# Mutating a nanobody against a NigD-like protein

Our target is a NigD-like protein from Alistipes senegalensis: MKKIGLFLIAAMTVFAFTSCNDSDNDYYTGSTLITVVPVENSNYYFRQDNGKTVYPSINLVSGYEIPKEEQRAIIYYSLLDSQQEGYDHNIKLFGIENILTKNVVLVDSQNELDEIGDDPIDVNRVWVGDGYINIIFEFPFNPTSKPHYINVIQNNIDKSTPNQKDYITLELRHNAYGDTKGYSYQGIAAFNINDIINSSYKGIYLRVKNTSGNIIFQKIELEEGYK

Our starting binder is this nanobody: QVQLQESGGGLVQPGGSLRLSCAASGRTSGTRSASWFRQAPGKEREFVATADVRYATTFYADSVQGRFTVSRDNAKNTVYLQMNSLKPEDTAVYYCAILISDDDMTGTLYWGQGTQVTVSS

The predicted pose of the binder on its target:
């Protein structure tokens, strides 16, 4: 990870602020999950789950590979009092950490379903924001094993759990590749639901096969006026 | 509304370890992040580490990456900084800070009074 050095932060903060109104809260440090939105000239801004936009007018991150498409990430920042025209927030950016960002997989065959797997996984938190279902999950993981395969799917071949009126059923799926013993690993991922959800849905039922051996459905309500 | 008290500082030889604690009291619901900063004599206060409460992620300054670990014990309302492989350059007053917010981008940052860490042979 590219990091801010302390002297560079202080020096760049003083130097970078000569053309802007700085806040007395240069030490104010926040973090939040956002969408990285690439724009022209190898530049980017951020979009919050509430639709507000964030521009890093002072950017202390080096070596970040700018995504070709929208990318979910956690940013580490401090707010600036100065405004950036066209954006809701202006920040000093200390760091960006991408999270696993994928599309929902439409599963139309048993072969696909077998590859995706159905190994146990626990959900610590799930919510919808900025067109993504966001999941903090947990499963046993041996660090020497291959990475596990995590997906959210729409299961078009198993009709035992049909969509309810106003609610779409999705499934959190896990292929551990046989790695069922190890230390607890916690991860976060986001799955794009824009092509799946329309304005007629009130929410999502998320099927989860948990590490206690139970299949549960977590209900996620969509806010009024979601697409 | 929130009071923070750091402890665990002291004198340690290079290569040694210390564990700092930051006990929070008062209204701590809505905590977004817990962070550590430090300030050496004659220098500006600098960021050290943060633990995000909502997403369970951590972020470290480059100078401490791999040596320091930030963590939180929700039951005790306490934030920790485990400092390993200490160097003379780590000598500073260490401050904890807790961001409490109902809003995604803004909030109130509460600071502790600081604890001295001295690394010398």

Let's look at the site, numbering each chain sequentially rather than by an antibody scheme. The target's strands present hydrophobic and aromatic residues, including Leu33, Ile74, Tyr76, Tyr77, Trp127 and Ile188, among polar ones such as Ser31 and Thr32. An adjoining loop adds Tyr27 and Tyr28. Every structure we discuss is a computer model, and every effect on binding is predicted from those models, not measured.

Each variant is compared with its parent, the best design up to that point.

## G107M

We begin in CDR3, changing Gly107 to methionine, and the predicted effect is strongly negative. In the parent, the glycine's backbone hydrogen-bonds to the target's Tyr28. With methionine, the nanobody cannot be placed reliably, so we have no new contacts to inspect. Perhaps the loop needs glycine's flexibility or small size. We keep the glycine.

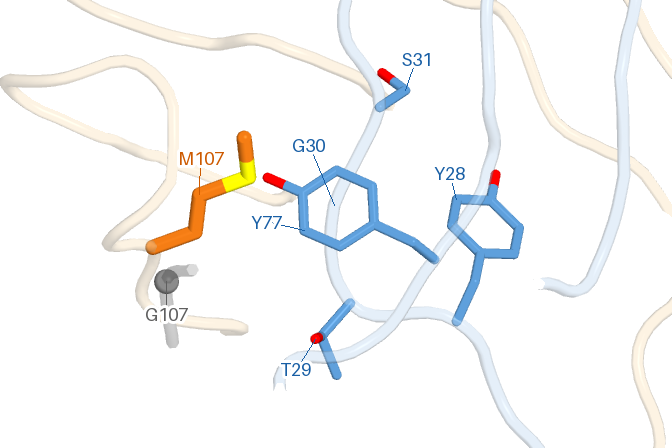
G107M, with the old side chain in gray, the new one in orange, and target residues including Tyr28, Thr29 and Gly30 in blue. These views use one predicted model apiece and draw its polar contacts as dashes; the discussion ignores those that don't recur across predictions.

## F59L

In CDR2, Phe59 becomes leucine, and predicted binding is improved. The phenylalanine lies against the target's Tyr76, Phe94 and Gly95. Leucine keeps Tyr76, but the pose shifts, and its other partners are now Thr13, Phe15 and Glu97.

The effects spread. Binder Arg32 gains a hydrogen bond to the backbone of target Ser31, and binder Ser35 gains one to target Tyr28, while binder Thr57 loses its bond to target Tyr76. The smaller hydrophobic side chain may let the whole nanobody settle more favorably. This variant becomes the parent.

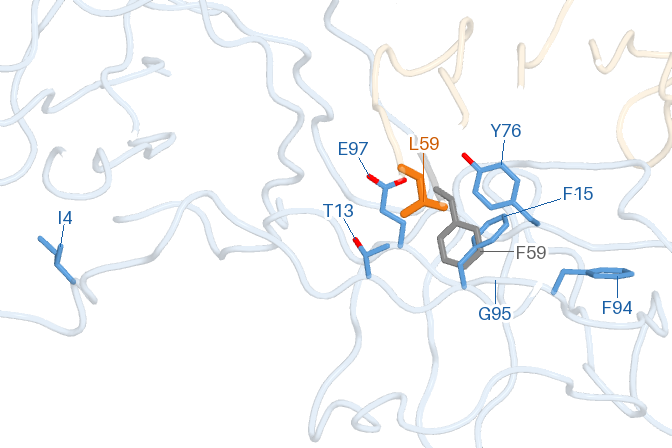
F59L among target residues including Thr13, Phe15, Tyr76, Phe94 and Glu97.

## Y55I and T106V

Now Tyr55 in CDR2 becomes isoleucine and Thr106 in CDR3 becomes valine. Together they are expected to hurt badly. The tyrosine nestles against the target's Leu33, Ile74, Trp127 and Ile188, and hydrogen-bonds to Thr32 and the Leu33 backbone. The threonine simply rests on target Leu79.

The variant has no dependable pose. Isoleucine lacks both the ring and the hydroxyl, which makes Y55I the natural suspect, but we cannot separate the two mutations. Neither is kept.

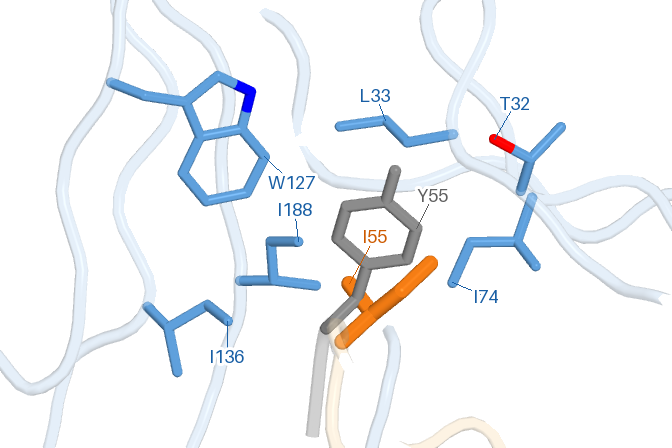
Y55I with the target's Thr32, Leu33, Ile74, Trp127, Ile136 and Ile188.

## D52Y and T57K

Within CDR2, we exchange Asp52 for tyrosine and Thr57 for lysine, a pair predicted to be highly deleterious. The aspartate only grazes the target's Ser31, Ile74 and Tyr76, and the threonine leans on Ile74. After the exchange, no convincing complex emerges. Both newcomers are larger, so crowding is plausible, though lysine's charge beside a hydrophobic residue could also matter. The parent stands.

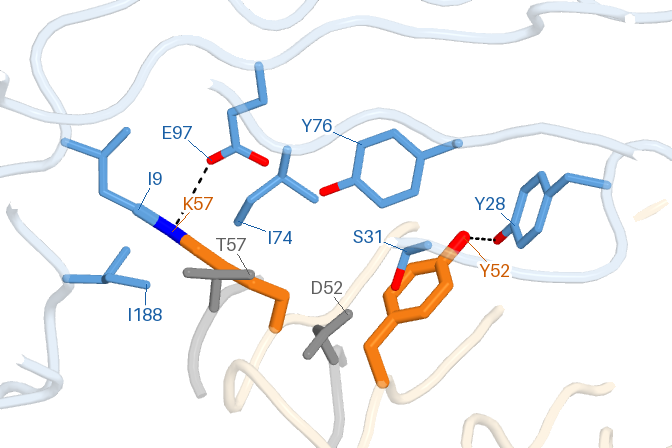
D52Y and T57K near target residues including Ser31, Ile74, Tyr76 and Glu97.

## L109Q

With glutamine in place of Leu109 in CDR3, predicted binding is sharply reduced. Leucine sits against the target's Tyr27, whereas glutamine leaves it and merely brushes Tyr28 and Thr29. A backbone-to-backbone hydrogen bond between binder Gly107 and target Thr29 disappears too. A polar amide seems a poor substitute for a hydrocarbon beside this aromatic loop, and we stay with leucine.

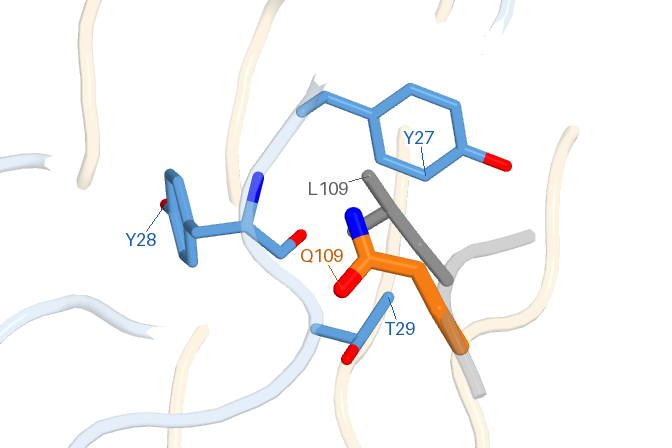
L109Q beside the target's Tyr27, Tyr28 and Thr29.

## D52N and T57V

Back in CDR2, Asp52 becomes asparagine and Thr57 becomes valine. The predicted effect is positive. Where aspartate made only glancing contact, asparagine hydrogen-bonds to the target's Ser31 and Tyr76. Valine retains the contact with target Ile74 and adds Glu97, which binder Leu59 gives up.

Notice that both mutations preserve size. One trades a charge for an amide that can donate hydrogen bonds, and the other trades a hydroxyl for a methyl suited to a hydrophobic neighbor. Either or both could explain the gain, and both go into the new parent.

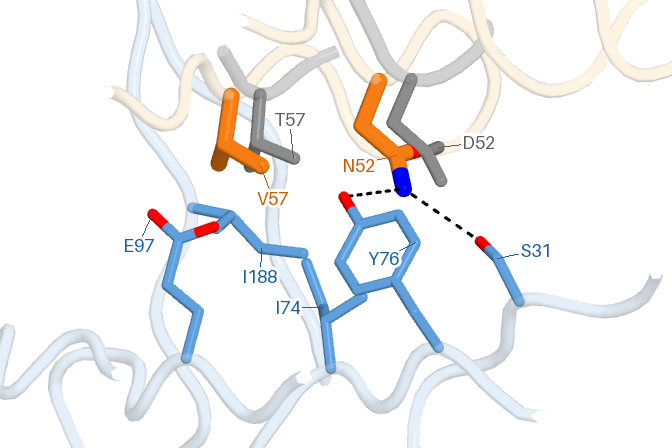
D52N and T57V with the target's Ser31, Ile74, Tyr76, Glu97 and Ile188.

## N52F

Changing the new Asn52 to phenylalanine is expected to hurt a great deal. Its ring cannot reproduce asparagine's hydrogen bonds to target Ser31 and Tyr76, and the binding orientation becomes uncertain. Recall that tyrosine here, alongside T57K, ends the same way. The position probably has little room for an aromatic ring, and asparagine stays.

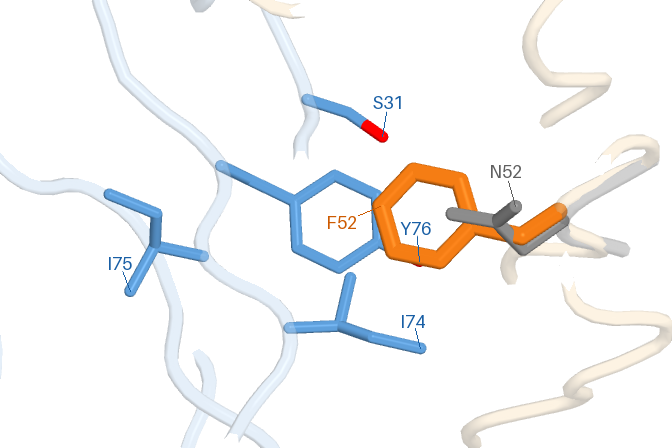
N52F laid onto the parent's pose, with target Ser31, Ile74, Ile75 and Tyr76.

## A34S and L109Q

This variant combines serine for Ala34 in CDR1 with glutamine for Leu109 in CDR3, and predicted binding is reduced. Neither alanine nor serine at position 34 makes a lasting contact with the target. This time glutamine stays against target Tyr27, as leucine does, so the contacts do not explain the loss. The direction does agree with L109Q alone. We drop both mutations.

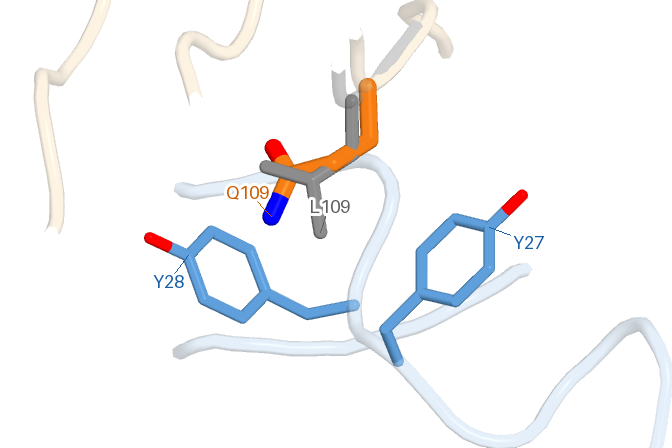
L109Q next to the target's Tyr27 and Tyr28.

## S35E

Replacing Ser35 in CDR1 with glutamate is predicted to be neutral. Both residues hydrogen-bond to the target's Tyr28, and the longer glutamate also lies against it. The cost of drawing a charge partly out of water may offset that extra contact. We carry on with serine.

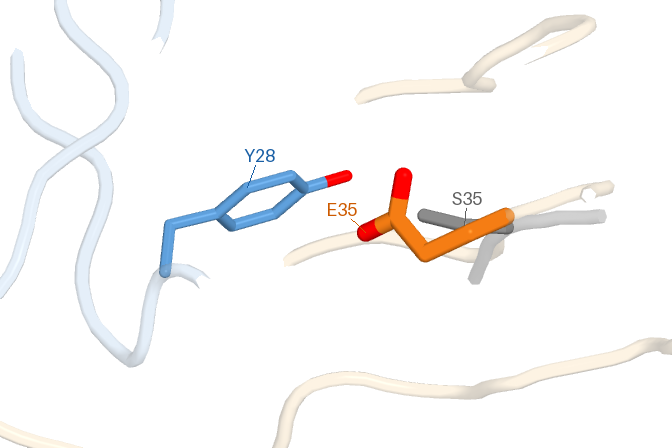
S35E and the target's Tyr28.

## M105I

When Met105 in CDR3 becomes isoleucine, the predicted effect is large and negative. Methionine touches the target's Gln48, Tyr77, Leu79 and His89, and its backbone hydrogen-bonds to Tyr77. Isoleucine keeps nearly all of this, exchanging Leu79 for target Val54. So modest a change hardly accounts for the outcome. Possibly a stiff, branched side chain fits less comfortably than a flexible, linear one. Methionine remains.

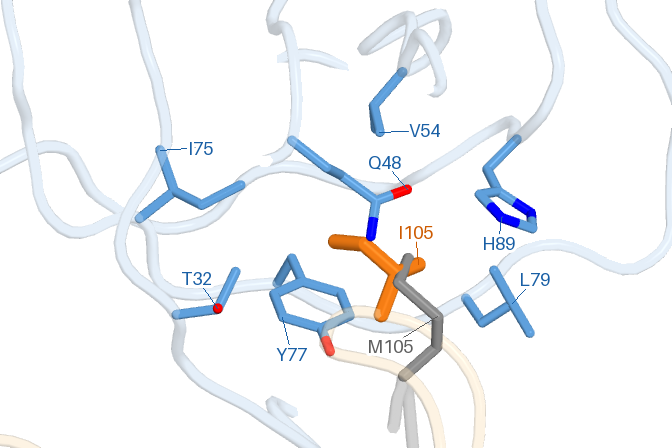
M105I among target residues including Gln48, Val54, Tyr77, Leu79 and His89.

## S33T

In CDR1, Ser33 becomes threonine, a mutation that is expected to help. Serine hydrogen-bonds to the target's Tyr28, and so does threonine, leaving no obvious explanation in the contacts. The added methyl might steady the hydroxyl or the local backbone. We take this variant as the parent.

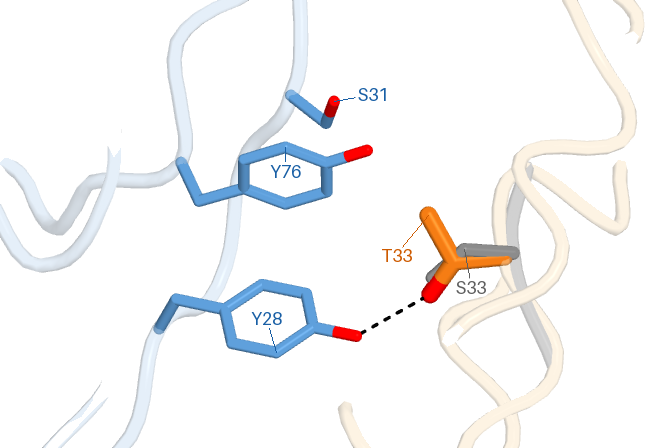
S33T with the target's Tyr28, Ser31 and Tyr76.

## L99D and M105T

In CDR3, Leu99 becomes aspartate and Met105 becomes threonine. Predicted binding is greatly reduced. Leucine lies along the target's Tyr28, Thr29 and Gly30, while aspartate scarcely reaches the first two. Methionine engages target Tyr77, Leu79 and His89, while threonine finds no consistent partner. Binder Thr106 also moves from target Leu79 to Thr29. Shorter, more polar side chains appear to undo the packing at both places, though we cannot apportion the loss. The parent is retained.

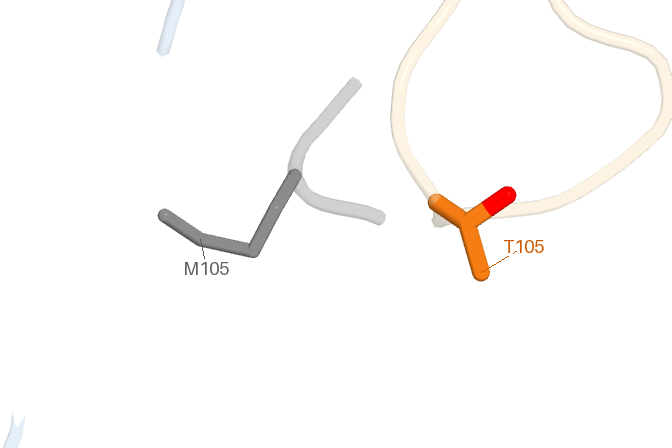
M105T, with the parent laid onto the variant's pose and no target residue close enough to be drawn.

## A56V and L109F

With valine for Ala56 in CDR2 and phenylalanine for Leu109 in CDR3, predicted binding is essentially unchanged. Valine meets the target's Gln186, as alanine does. Phenylalanine keeps leucine's contact with target Tyr27 and extends to Tyr28. Both positions seem to accept a larger hydrophobic residue, unless opposing effects cancel. Neither mutation is carried forward.

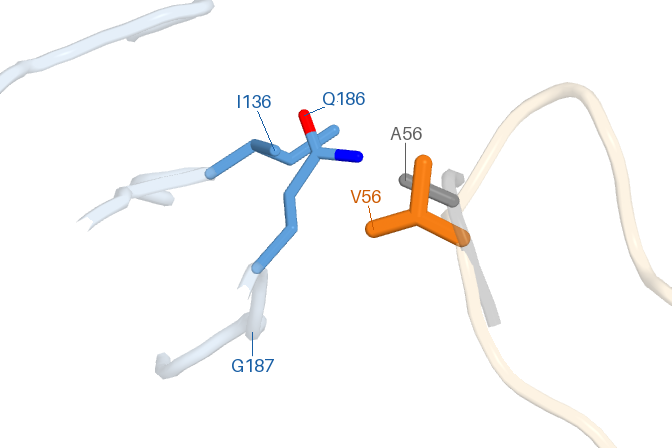
A56V near the target's Ile136, Gln186 and Gly187.

## L59F and M105H

Here Leu59 in CDR2 returns to phenylalanine while Met105 in CDR3 becomes histidine. The combination is predicted to be severely deleterious. In the parent, leucine contacts target Tyr76 and Glu97, and methionine contacts target Tyr77, Leu79 and His89. The variant yields no trustworthy arrangement to compare. Both mutations may contribute, since one reverses an earlier gain and the other puts a polar ring at a sensitive position. We keep neither.

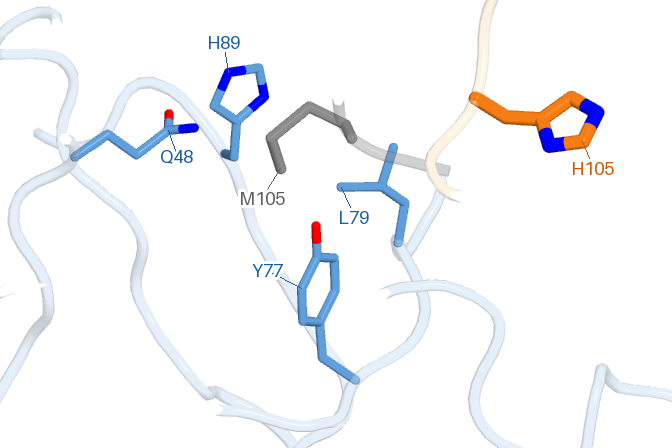
M105H laid onto the parent's pose, with target Gln48, Tyr77, Leu79 and His89.

## S33T, D52N, T57V and F59L together

The best design overall carries these four mutations, and its predicted binding is greatly improved over the start. Here is its sequence: QVQLQESGGGLVQPGGSLRLSCAASGRTSGTRTASWFRQAPGKEREFVATANVRYAVTLYADSVQGRFTVSRDNAKNTVYLQMNSLKPEDTAVYYCAILISDDDMTGTLYWGQGTQVTVSS

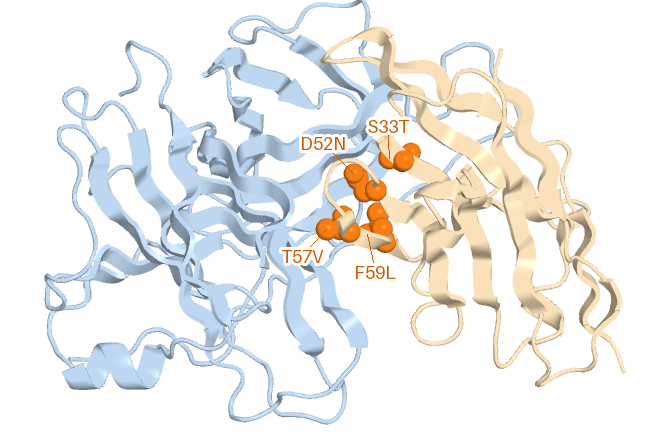
The final complex, with the target in pale blue, the binder in pale orange, and the side chains that differ from the start as orange spheres.

So what does this target want from a binder? In CDR2, the predictions favor keeping Tyr55, which combines hydrogen bonds with packing against target Leu33, Ile74, Trp127 and Ile188. They favor leucine at 59 beside target Tyr76. They also favor the pairing of a small neutral amide at 52, bonded to target Ser31 and Tyr76, with a compact hydrophobic valine at 57.

Around the target's Tyr27 and Tyr28, the preferred model offers hydroxyls from Thr33 and Ser35, hydrophobic side chains at 99 and 109, and framework support from Phe37, Arg45 and Trp111. Binder Gly107 pairs its backbone with target Thr29, and the flexible Met105 reaches target Tyr77, Leu79 and His89.

The predictions argue against aromatic rings at binder position 52, bulk at 107, glutamine at 109, and even a conservative replacement of Met105 by isoleucine. Isoleucine at 55, lysine at 57 and aspartate at 99 are also suspect, though each appears only with a second mutation. Throughout, the predicted gains come from modest changes in size and chemistry at positions already touching the target.